The target is an HTH gntR-type domain-containing protein from Pseudonocardiaceae.

Target sequence: MAPRGTYRTIADELRRLIERGELSPGEMVPSELALSEQHQVARGTVRSALALLVDEGLIEVVAGQGRRVVGAASPVPTTAYERIAGDLLRRIEAGEFGPDDVLPSEATLMADHAVSRNTVRRAYQRLVDIGAVVVRQGAGAYTSPR

Starting binder sequence: MSYREHLREFRRFFRRDIAPYFPSPRRRRRAYRVYRRSFERYLLYAPGLSLDSIFARFRAEVRAAQ

Computed backbone of the complex, before any changes:
Amino acid sequence: MAPRGTYRTIADELRRLIERGELSPGEMVPSELALSEQHQVARGTVRSALALLVDEGLIEVVAGQGRRVVGAASPVPTTAYERIAGDLLRRIEAGEFGPDDVLPSEATLMADHAVSRNTVRRAYQRLVDIGAVVVRQGAGAYTSPR
Amino acid sequence: MSYREHLREFRRFFRRDIAPYFPSPRRRRRAYRVYRRSFERYLLYAPGLSLDSIFARFRAEVRAAQ
Repeated sequence: MAPRGTYRTIADELRRLIERGELSPGEMVPSELALSEQHQVARGTVRSALALLVDEGLIEVVAGQGRRVVGAASPVPTTAYERIAGDLLRRIEAGEFGPDDVLPSEATLMADHAVSRNTVRRAYQRLVDIGAVVVRQGAGAYTSPR
Repeated sequence: MSYREHLREFRRFFRRDIAPYFPSPRRRRRAYRVYRRSFERYLLYAPGLSLDSIFARFRAEVRAAQ
């Protein structure tokens, strides 16, 4: 049996493929056997990872066929700054930041994503442009009022 | 337009044009999550598209799925 957390790693990788558009809405996720061989884990571990994604609503079981990516067709991120912006928006929507919580610093995001400061600045600018984030001079970035 | 205003326009659109295809509350909540996620991605990754264009795409997609 793979260690605790291994199925979460597989789930995270698949989630990233879906978010990046490498697995598109309506597309079948690779089979349990294929994923088991790819990740060198027991099929039960793969099944646990897939169950997590089903519970999250990212994929759905299709009887007799496997699992399919859930969703309407939509554009996908094509750059690092778009992926960072998307991750931050998801965290904001999940309630990770209250109205008085400062959003992660440029330095934190640079380290977390292994990107340049300019890339982080572009990610924040995109969120500002859609009105999800505001910058308070001298205090940092915050979620926009709801 | 703020993000909150974008979401208000999306909710109005969804209730009017998409929700009627999902009479079950459970299916409607799932559809809402699916289309809201797609809407967020259009805002983030296709900033040149108008709301009308995005909504037209959603209408076409839901009709094709019936």

Every structure and effect described here is computed by a predictive model, not measured.

## Trial 1: Position 41

The replacement p.Arg41Met ranks far lower than the starting design, which remains the baseline. Binder Arg41, in helix 2, packs against target Ser74 and forms hydrogen bonds to it and to the backbone of target Pro75. The methionine side chain cannot donate such bonds. However, the variant cannot be placed reliably on the target, so the cause of the drop is uncertain.

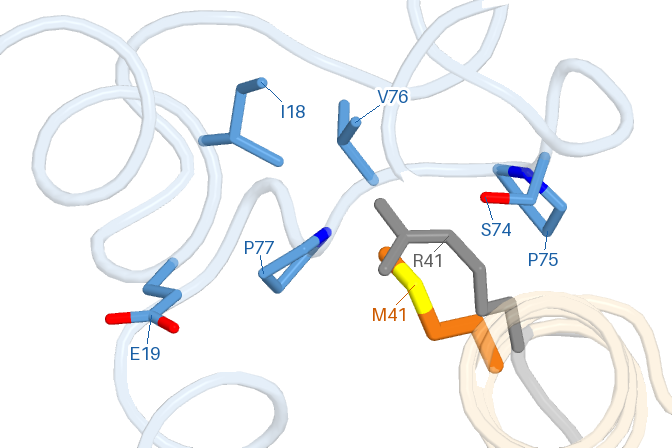
The site of p.Arg41Met, with the old side chain in gray, the new one in orange and target residues, including Ser74 and Pro75, in blue. These views use one predicted model apiece and draw its polar contacts as dashes; the description keeps to bonds found in a majority of the models.

## Trial 2: Positions 40, 42 and 46

For p.Glu40Asp/p.Tyr42Gln/p.Ala46Thr, the predicted effect is strongly negative, and the baseline stands. In binder helix 2, Glu40 lies near the like-charged target Glu93, while Tyr42 rests against target Ser74 and Pro75. Binder Ala46, in the following loop, also meets that proline. The variant keeps the negative charge and gives up an aromatic surface, but it has no dependable predicted placement, and no single replacement can be blamed.

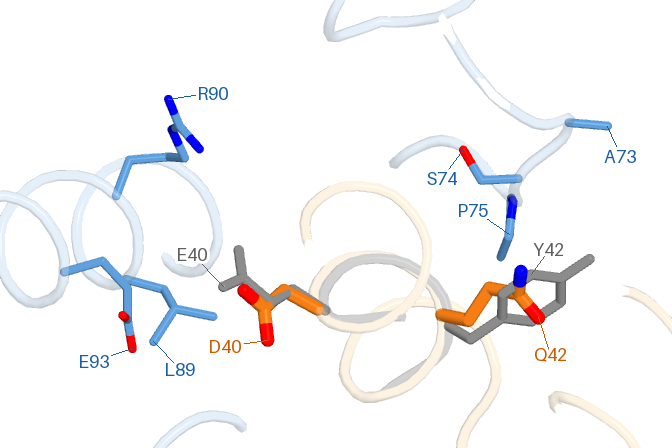
The replacements p.Glu40Asp/p.Tyr42Gln, overlaid on the earlier design's pose near target Ser74, Pro75 and Glu93.

## Trial 3: Position 41

With p.Arg41Ala, the design ranks higher and becomes the baseline. Alanine gives up the arginine's hydrogen bonds and only grazes target Ser74 and Pro75. Elsewhere, binder Phe22, Arg27 and Arg30 gain packing against target Val70, Gly57 and Leu58, respectively. The arginine's bonds are therefore dispensable. A short side chain may let the binder settle in a way that neither arginine nor methionine allows.

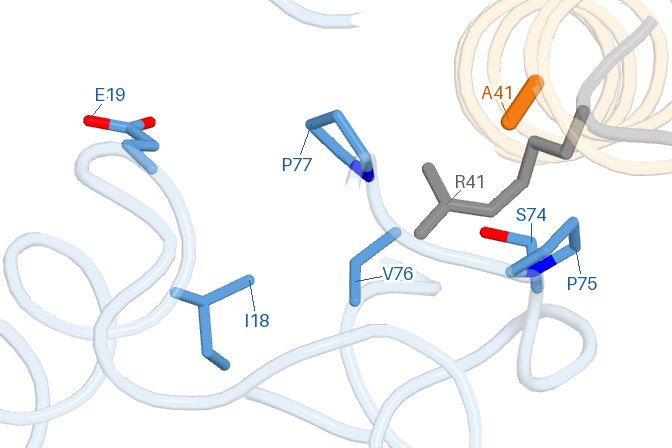
The site of p.Arg41Ala beside target Ser74, Pro75 and Val76.

## Trial 4: Position 22

The predicted effect of p.Phe22Tyr is positive, and the replacement is carried forward. Phe22, in a binder loop, lies against target Val70. Tyrosine preserves that contact and adds a hydrogen bond to target Glu60, while binder Tyr35 gains packing against target Ala72. The likely benefit is that the added hydroxyl reaches an acidic partner without sacrificing the ring's nonpolar contact.

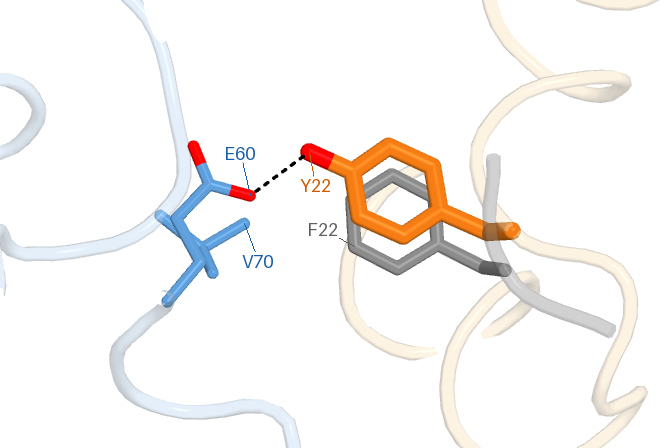
The site of p.Phe22Tyr with target Glu60 and Val70.

## Trial 5: Position 35

The p.Tyr35Leu variant ranks far below the baseline and is set aside. Tyr35, in binder helix 2, covers target Gly71 and Ala72, whereas leucine scarcely reaches Ala72. Binder Tyr22 and Arg27 also lose their packing against target Val70 and Gly57. Small residues leave a loop's backbone accessible, and a broad, flat ring probably fits that surface better than a shorter, branched side chain.

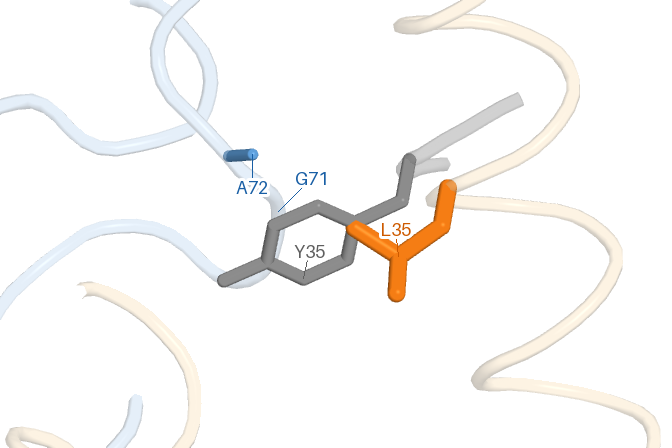
The replacement p.Tyr35Leu beside target Gly71 and Ala72.

## Trial 6: Positions 36, 58 and 61

Together, p.Arg36His/p.Phe58Tyr/p.Glu61Gln have a negative predicted effect and are not kept. Histidine in binder helix 2 loses the salt bridge from Arg36 to target Glu93. In helix 3, Tyr58 retains packing against target Ala72, while Gln61 exchanges a salt bridge with target Arg68 for a hydrogen bond to the backbone of target Gly71. Binder Tyr35 and Ser38 lose contacts with Ala72 as well. The missing charge pairs may matter, but their effects are not isolated.

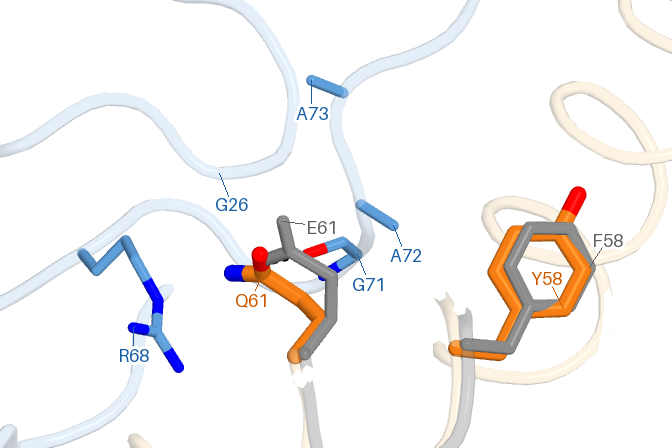
The sites of p.Phe58Tyr/p.Glu61Gln with target Arg68, Gly71 and Ala72.

## Trial 7: Position 58

Introducing p.Phe58Met ranks the design much lower, so phenylalanine stays. Its ring in binder helix 3 sits against target Ala72, but methionine finds no consistent target contact. Binder Tyr35 loses its packing against Ala72, Ser38 its hydrogen bond to that residue's backbone, and Arg27 its packing against target Gly57. These wider losses suggest that the rigid ring supports the surrounding interface better than a flexible chain does.

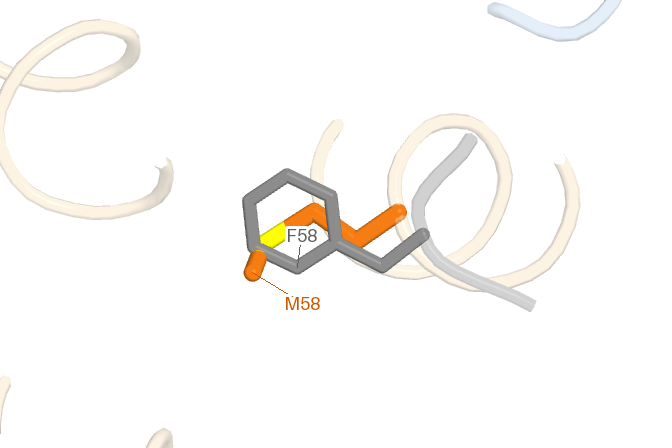
The site of p.Phe58Met, with the old binder overlaid on the new pose.

## Trial 8: Position 26

The predicted effect of p.Arg26Trp is roughly neutral, leaving the baseline unchanged. Arg26, in binder helix 2, donates a hydrogen bond to the backbone of target Asp55 and lies against target Glu56. Tryptophan keeps only the packing. Either the bond contributes little, or the large ring makes up for its loss.

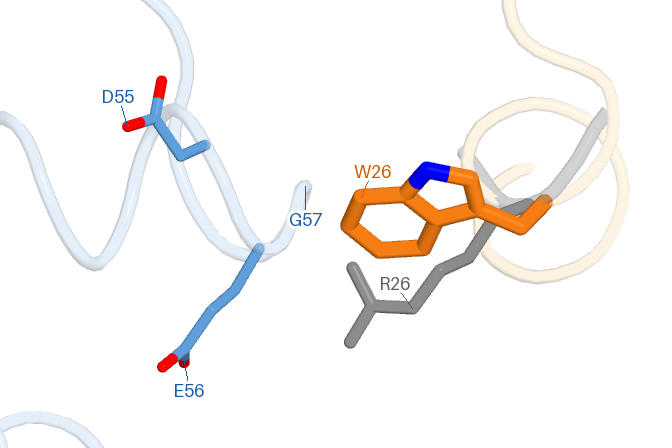
The replacement p.Arg26Trp near target Asp55, Glu56 and Gly57.

## Trial 9: Position 34

With p.Val34Pro, the design ranks about level with the baseline, which is retained. In binder helix 2, proline keeps valine's contact with target Pro25 and adds one with Val70. Binder Glu61 gains contacts with target Ala73, but binder Tyr42 loses its hydrogen bond there, and Arg27 loses its salt bridge to target Asp55 and its packing against Gly57. The gains and losses may cancel, even though proline usually strains a helix.

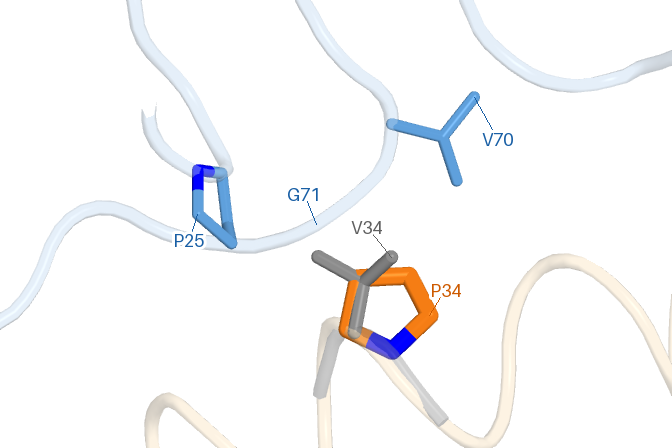
The site of p.Val34Pro with target Pro25, Val70 and Gly71.

## Trial 10: Positions 6 and 40

The pair p.His6Trp/p.Glu40Tyr ranks lower and is dropped. In binder helix 1, His6 only brushes target Ile130, whereas tryptophan bonds to its backbone. Binder Tyr40 keeps contact with target Leu89 and replaces the like-charge pairing with Glu93 by packing and a hydrogen bond. However, binder Tyr3 loses its packing against Ile130 and its backbone hydrogen bonds to target Ile130 and Gly131. That disruption plausibly outweighs the local gains.

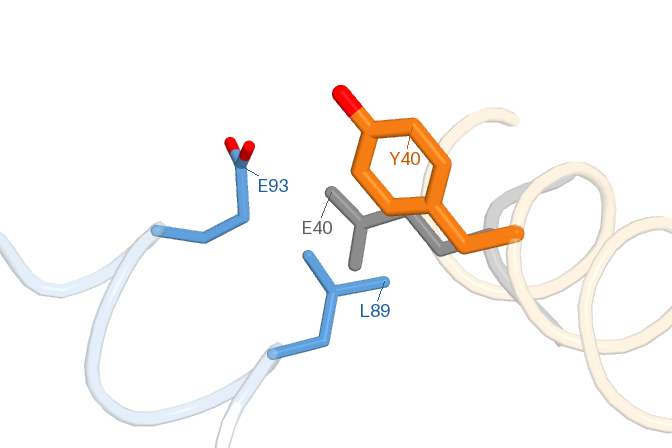
The replacement p.Glu40Tyr beside target Leu89 and Glu93.

## Trial 11: Position 62

The replacement p.Val62Ala makes little difference to the ranking and is not adopted. At this position in binder helix 3, both valine and alanine make only marginal contact with target Arg68. Trimming the side chain apparently removes little that the interface uses.

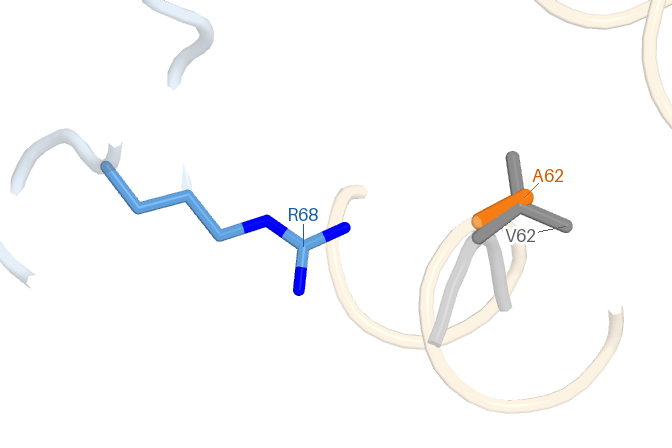
The site of p.Val62Ala near target Arg68.

## Trial 12: Position 61

For p.Glu61Ile, the predicted effect is strongly negative, and the baseline holds. Isoleucine in binder helix 3 preserves the backbone hydrogen bond to target Arg68 and the packing against target Ala72, but it cannot form glutamate's salt bridge with Arg68. Binder Tyr35 also loses its packing against Ala72, and binder Arg4 approaches the like-charged target Arg146. A branched, nonpolar side chain seems poorly suited to a site beside the charged group of Arg68.

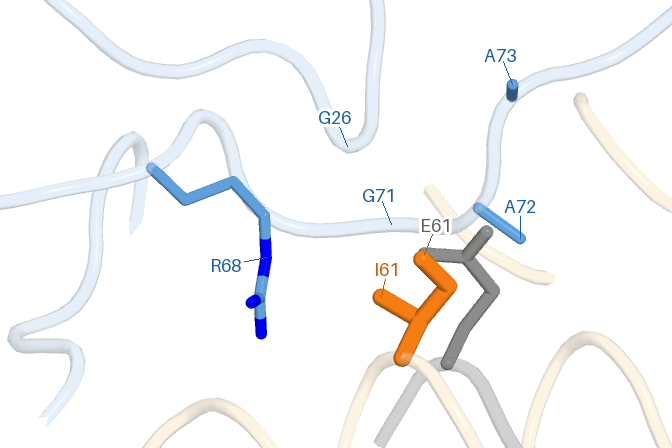
The replacement p.Glu61Ile with target Arg68, Gly71 and Ala72.

## Trial 13: Positions 2, 6 and 61

The combination p.Ser2Thr/p.His6Tyr/p.Glu61Ser ranks higher, and all three replacements enter the baseline. Near the binder's amino terminus, Thr2 remains as peripheral as serine. Binder Tyr6 packs against target Ile130, which histidine hardly reaches, although Tyr3 loses its packing against target Gly131.

Binder Ser61 trades the salt bridge for hydrogen bonds to target Arg68 and the backbone of Gly71. Set beside the isoleucine result, this suggests that position 61 can do without a charge if it still forms side-chain hydrogen bonds. The improvement itself cannot be assigned to any one replacement.

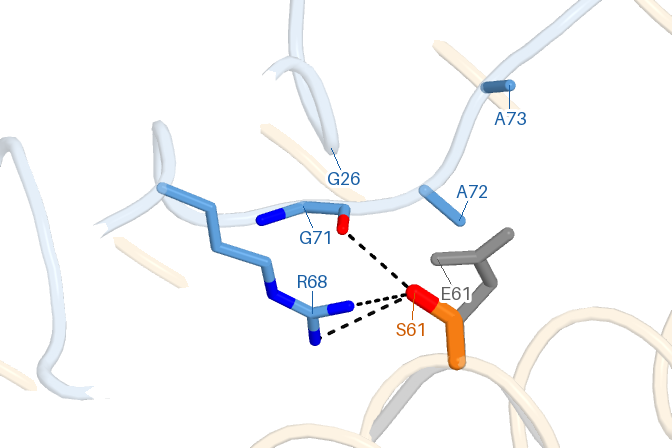
The site of p.Glu61Ser among target Arg68, Gly71 and Ala72.

## Trial 14: Position 42

The ranking is essentially unchanged by p.Tyr42Phe, so tyrosine remains. Removing the hydroxyl from this residue in binder helix 2 eliminates a hydrogen bond to the backbone of target Ala73, while the ring still rests against target Ser74 and Pro75. In contrast to binder position 22, the hydroxyl here appears to add little.

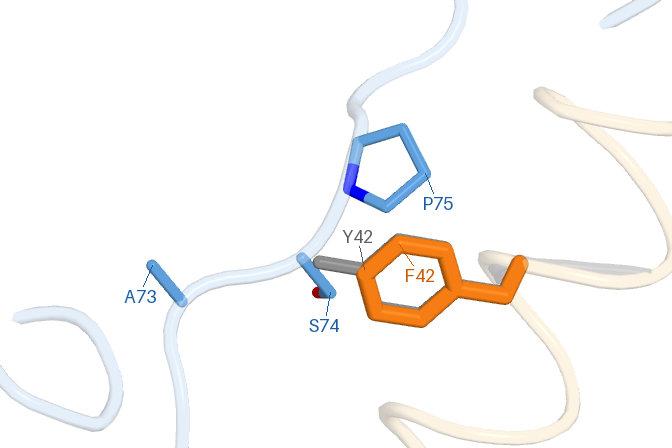
The replacement p.Tyr42Phe beside target Ala73, Ser74 and Pro75.

## Trial 15: Positions 40, 46 and 65

The predicted effect of p.Glu40Leu/p.Ala46Leu/p.Ala65Pro is negative, and none of the three is kept. Binder Leu40 removes the like charge near target Glu93, and Leu46 makes fuller contact with target Pro75. In helix 3, however, Pro65 loses alanine's packing against target Glu60. Binder Tyr3 regains packing against target Gly131 but loses its backbone bonds to Ile130 and Gly131, and Arg26 loses a salt bridge to target Asp55. The added nonpolar contact seems insufficient to offset these losses.

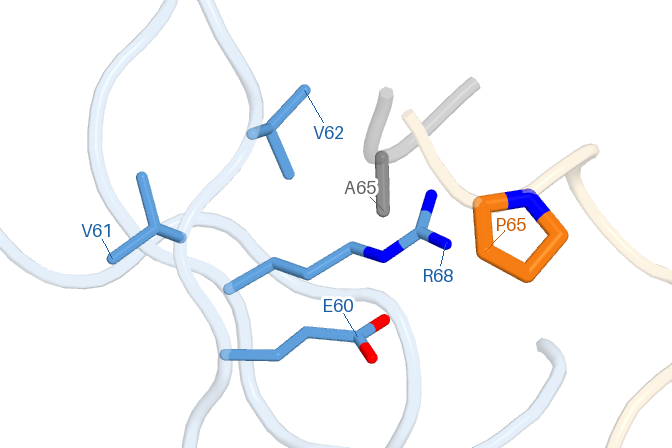
The site of p.Ala65Pro with target Glu60, Val61, Val62 and Arg68.

## Trial 16: Position 40

On its own, p.Glu40Tyr ranks about the same as the baseline and is not carried forward. Tyrosine again keeps contact with target Leu89 and bonds to Glu93. Binder Tyr3 exchanges its backbone bond to target Gly131 for packing, Arg27 gains packing against target Asp55, and Arg37 nears the like-charged target Arg90. The neutral result hints that Trp6, alone or through the pairing, causes the decline in trial 10, although the baselines differ.

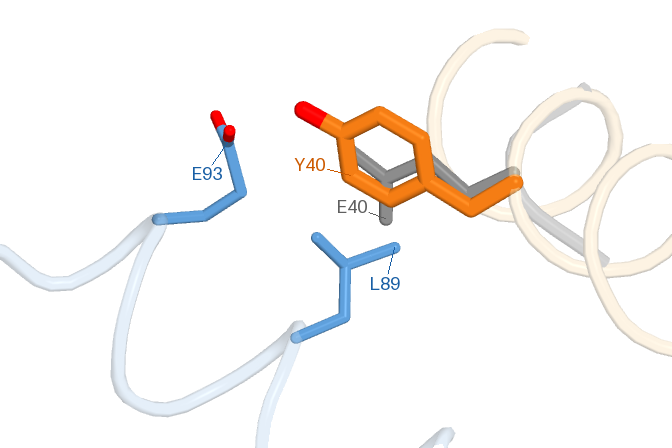
The site of p.Glu40Tyr with target Leu89 and Glu93.

## Trial 17: Positions 13 and 40

With p.Phe13Ala/p.Glu40Ile, the predicted effect is positive, giving a new baseline. Position 13, in binder helix 1, has no persistent target contact before or after. Binder Ile40 only skims target Leu89 and Glu93, and Leu44 loses its packing against target Ile130. Relief of the repulsion from Glu93 may help, but tyrosine also removes that charge without a gain, as does leucine in a lower-ranking combination. The contacts do not explain this improvement.

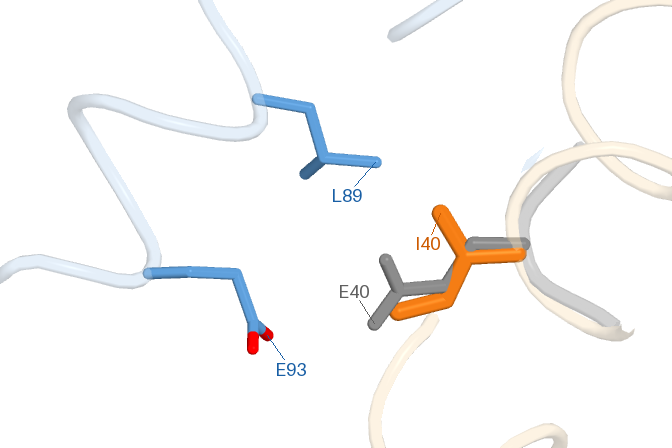
The replacement p.Glu40Ile near target Leu89 and Glu93.

## Trial 18: Position 45

The p.Tyr45Pro variant ranks far lower and is discarded. At the end of binder helix 2, Tyr45 spreads across target Pro75, Val76, Pro77 and Glu82. With proline, the prediction yields no trustworthy arrangement of the complex. Aromatic rings pack well against proline-rich segments, so losing the ring is a plausible cause, as is distortion of the helix end.

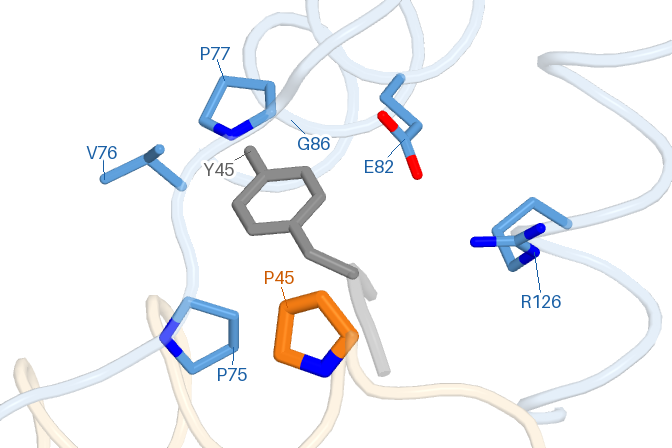
The replacement p.Tyr45Pro, overlaid on the earlier design's pose near target Pro75, Val76, Pro77 and Glu82.

## The resulting design

The best design comes from trial 17 and carries p.Ser2Thr/p.His6Tyr/p.Phe13Ala/p.Phe22Tyr/p.Glu40Ile/p.Arg41Ala/p.Glu61Ser. It ranks far higher than the starting design, and its interface is predicted with confidence.

Final binder sequence: MTYREYLREFRRAFRRDIAPYYPSPRRRRRAYRVYRRSFIAYLLYAPGLSLDSIFARFRASVRAAQ

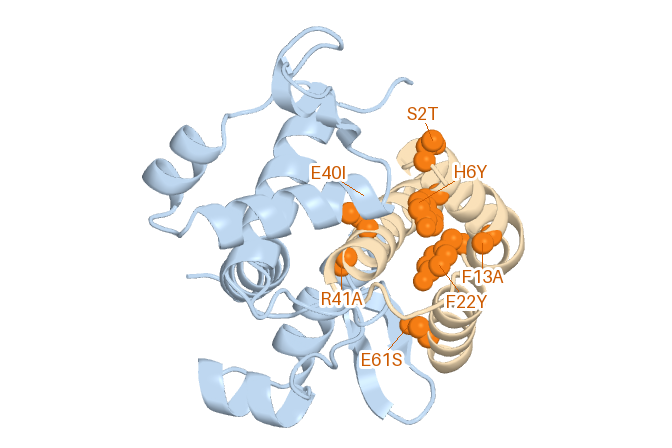
The whole final complex, with the target in pale blue, the binder in pale orange and side chains that differ from the start as orange spheres.

The predictions favor aromatic side chains along the target loop from Val70 to Pro77. Binder Tyr35 and Phe58 meet target Ala72, while binder Tyr42 and Tyr45 meet Pro75, with phenylalanine serving about equally at position 42. The two gains traced to single replacements are a small alanine at binder position 41 and a tyrosine at position 22, whose hydroxyl reaches target Glu60. At binder position 61, the predictions favor a polar partner for target Arg68, such as serine or glutamate.

At a second patch, binder Tyr3 forms backbone bonds to target Ile130 and Gly131, Tyr6 lies against Ile130, Arg36 pairs with target Glu93, and Leu44 contacts target Ala85 and Leu89. This arrangement appears worth preserving, although no trial isolates these residues. Binder position 40 accepts an uncharged side chain, and positions 26, 34 and 62 tolerate the replacements tried.

The predictions disfavor leucine at binder position 35, methionine at 41 or 58, proline at 45 and isoleucine at 61. They also disfavor combinations that gain local contacts while losing both backbone bonds of binder Tyr3.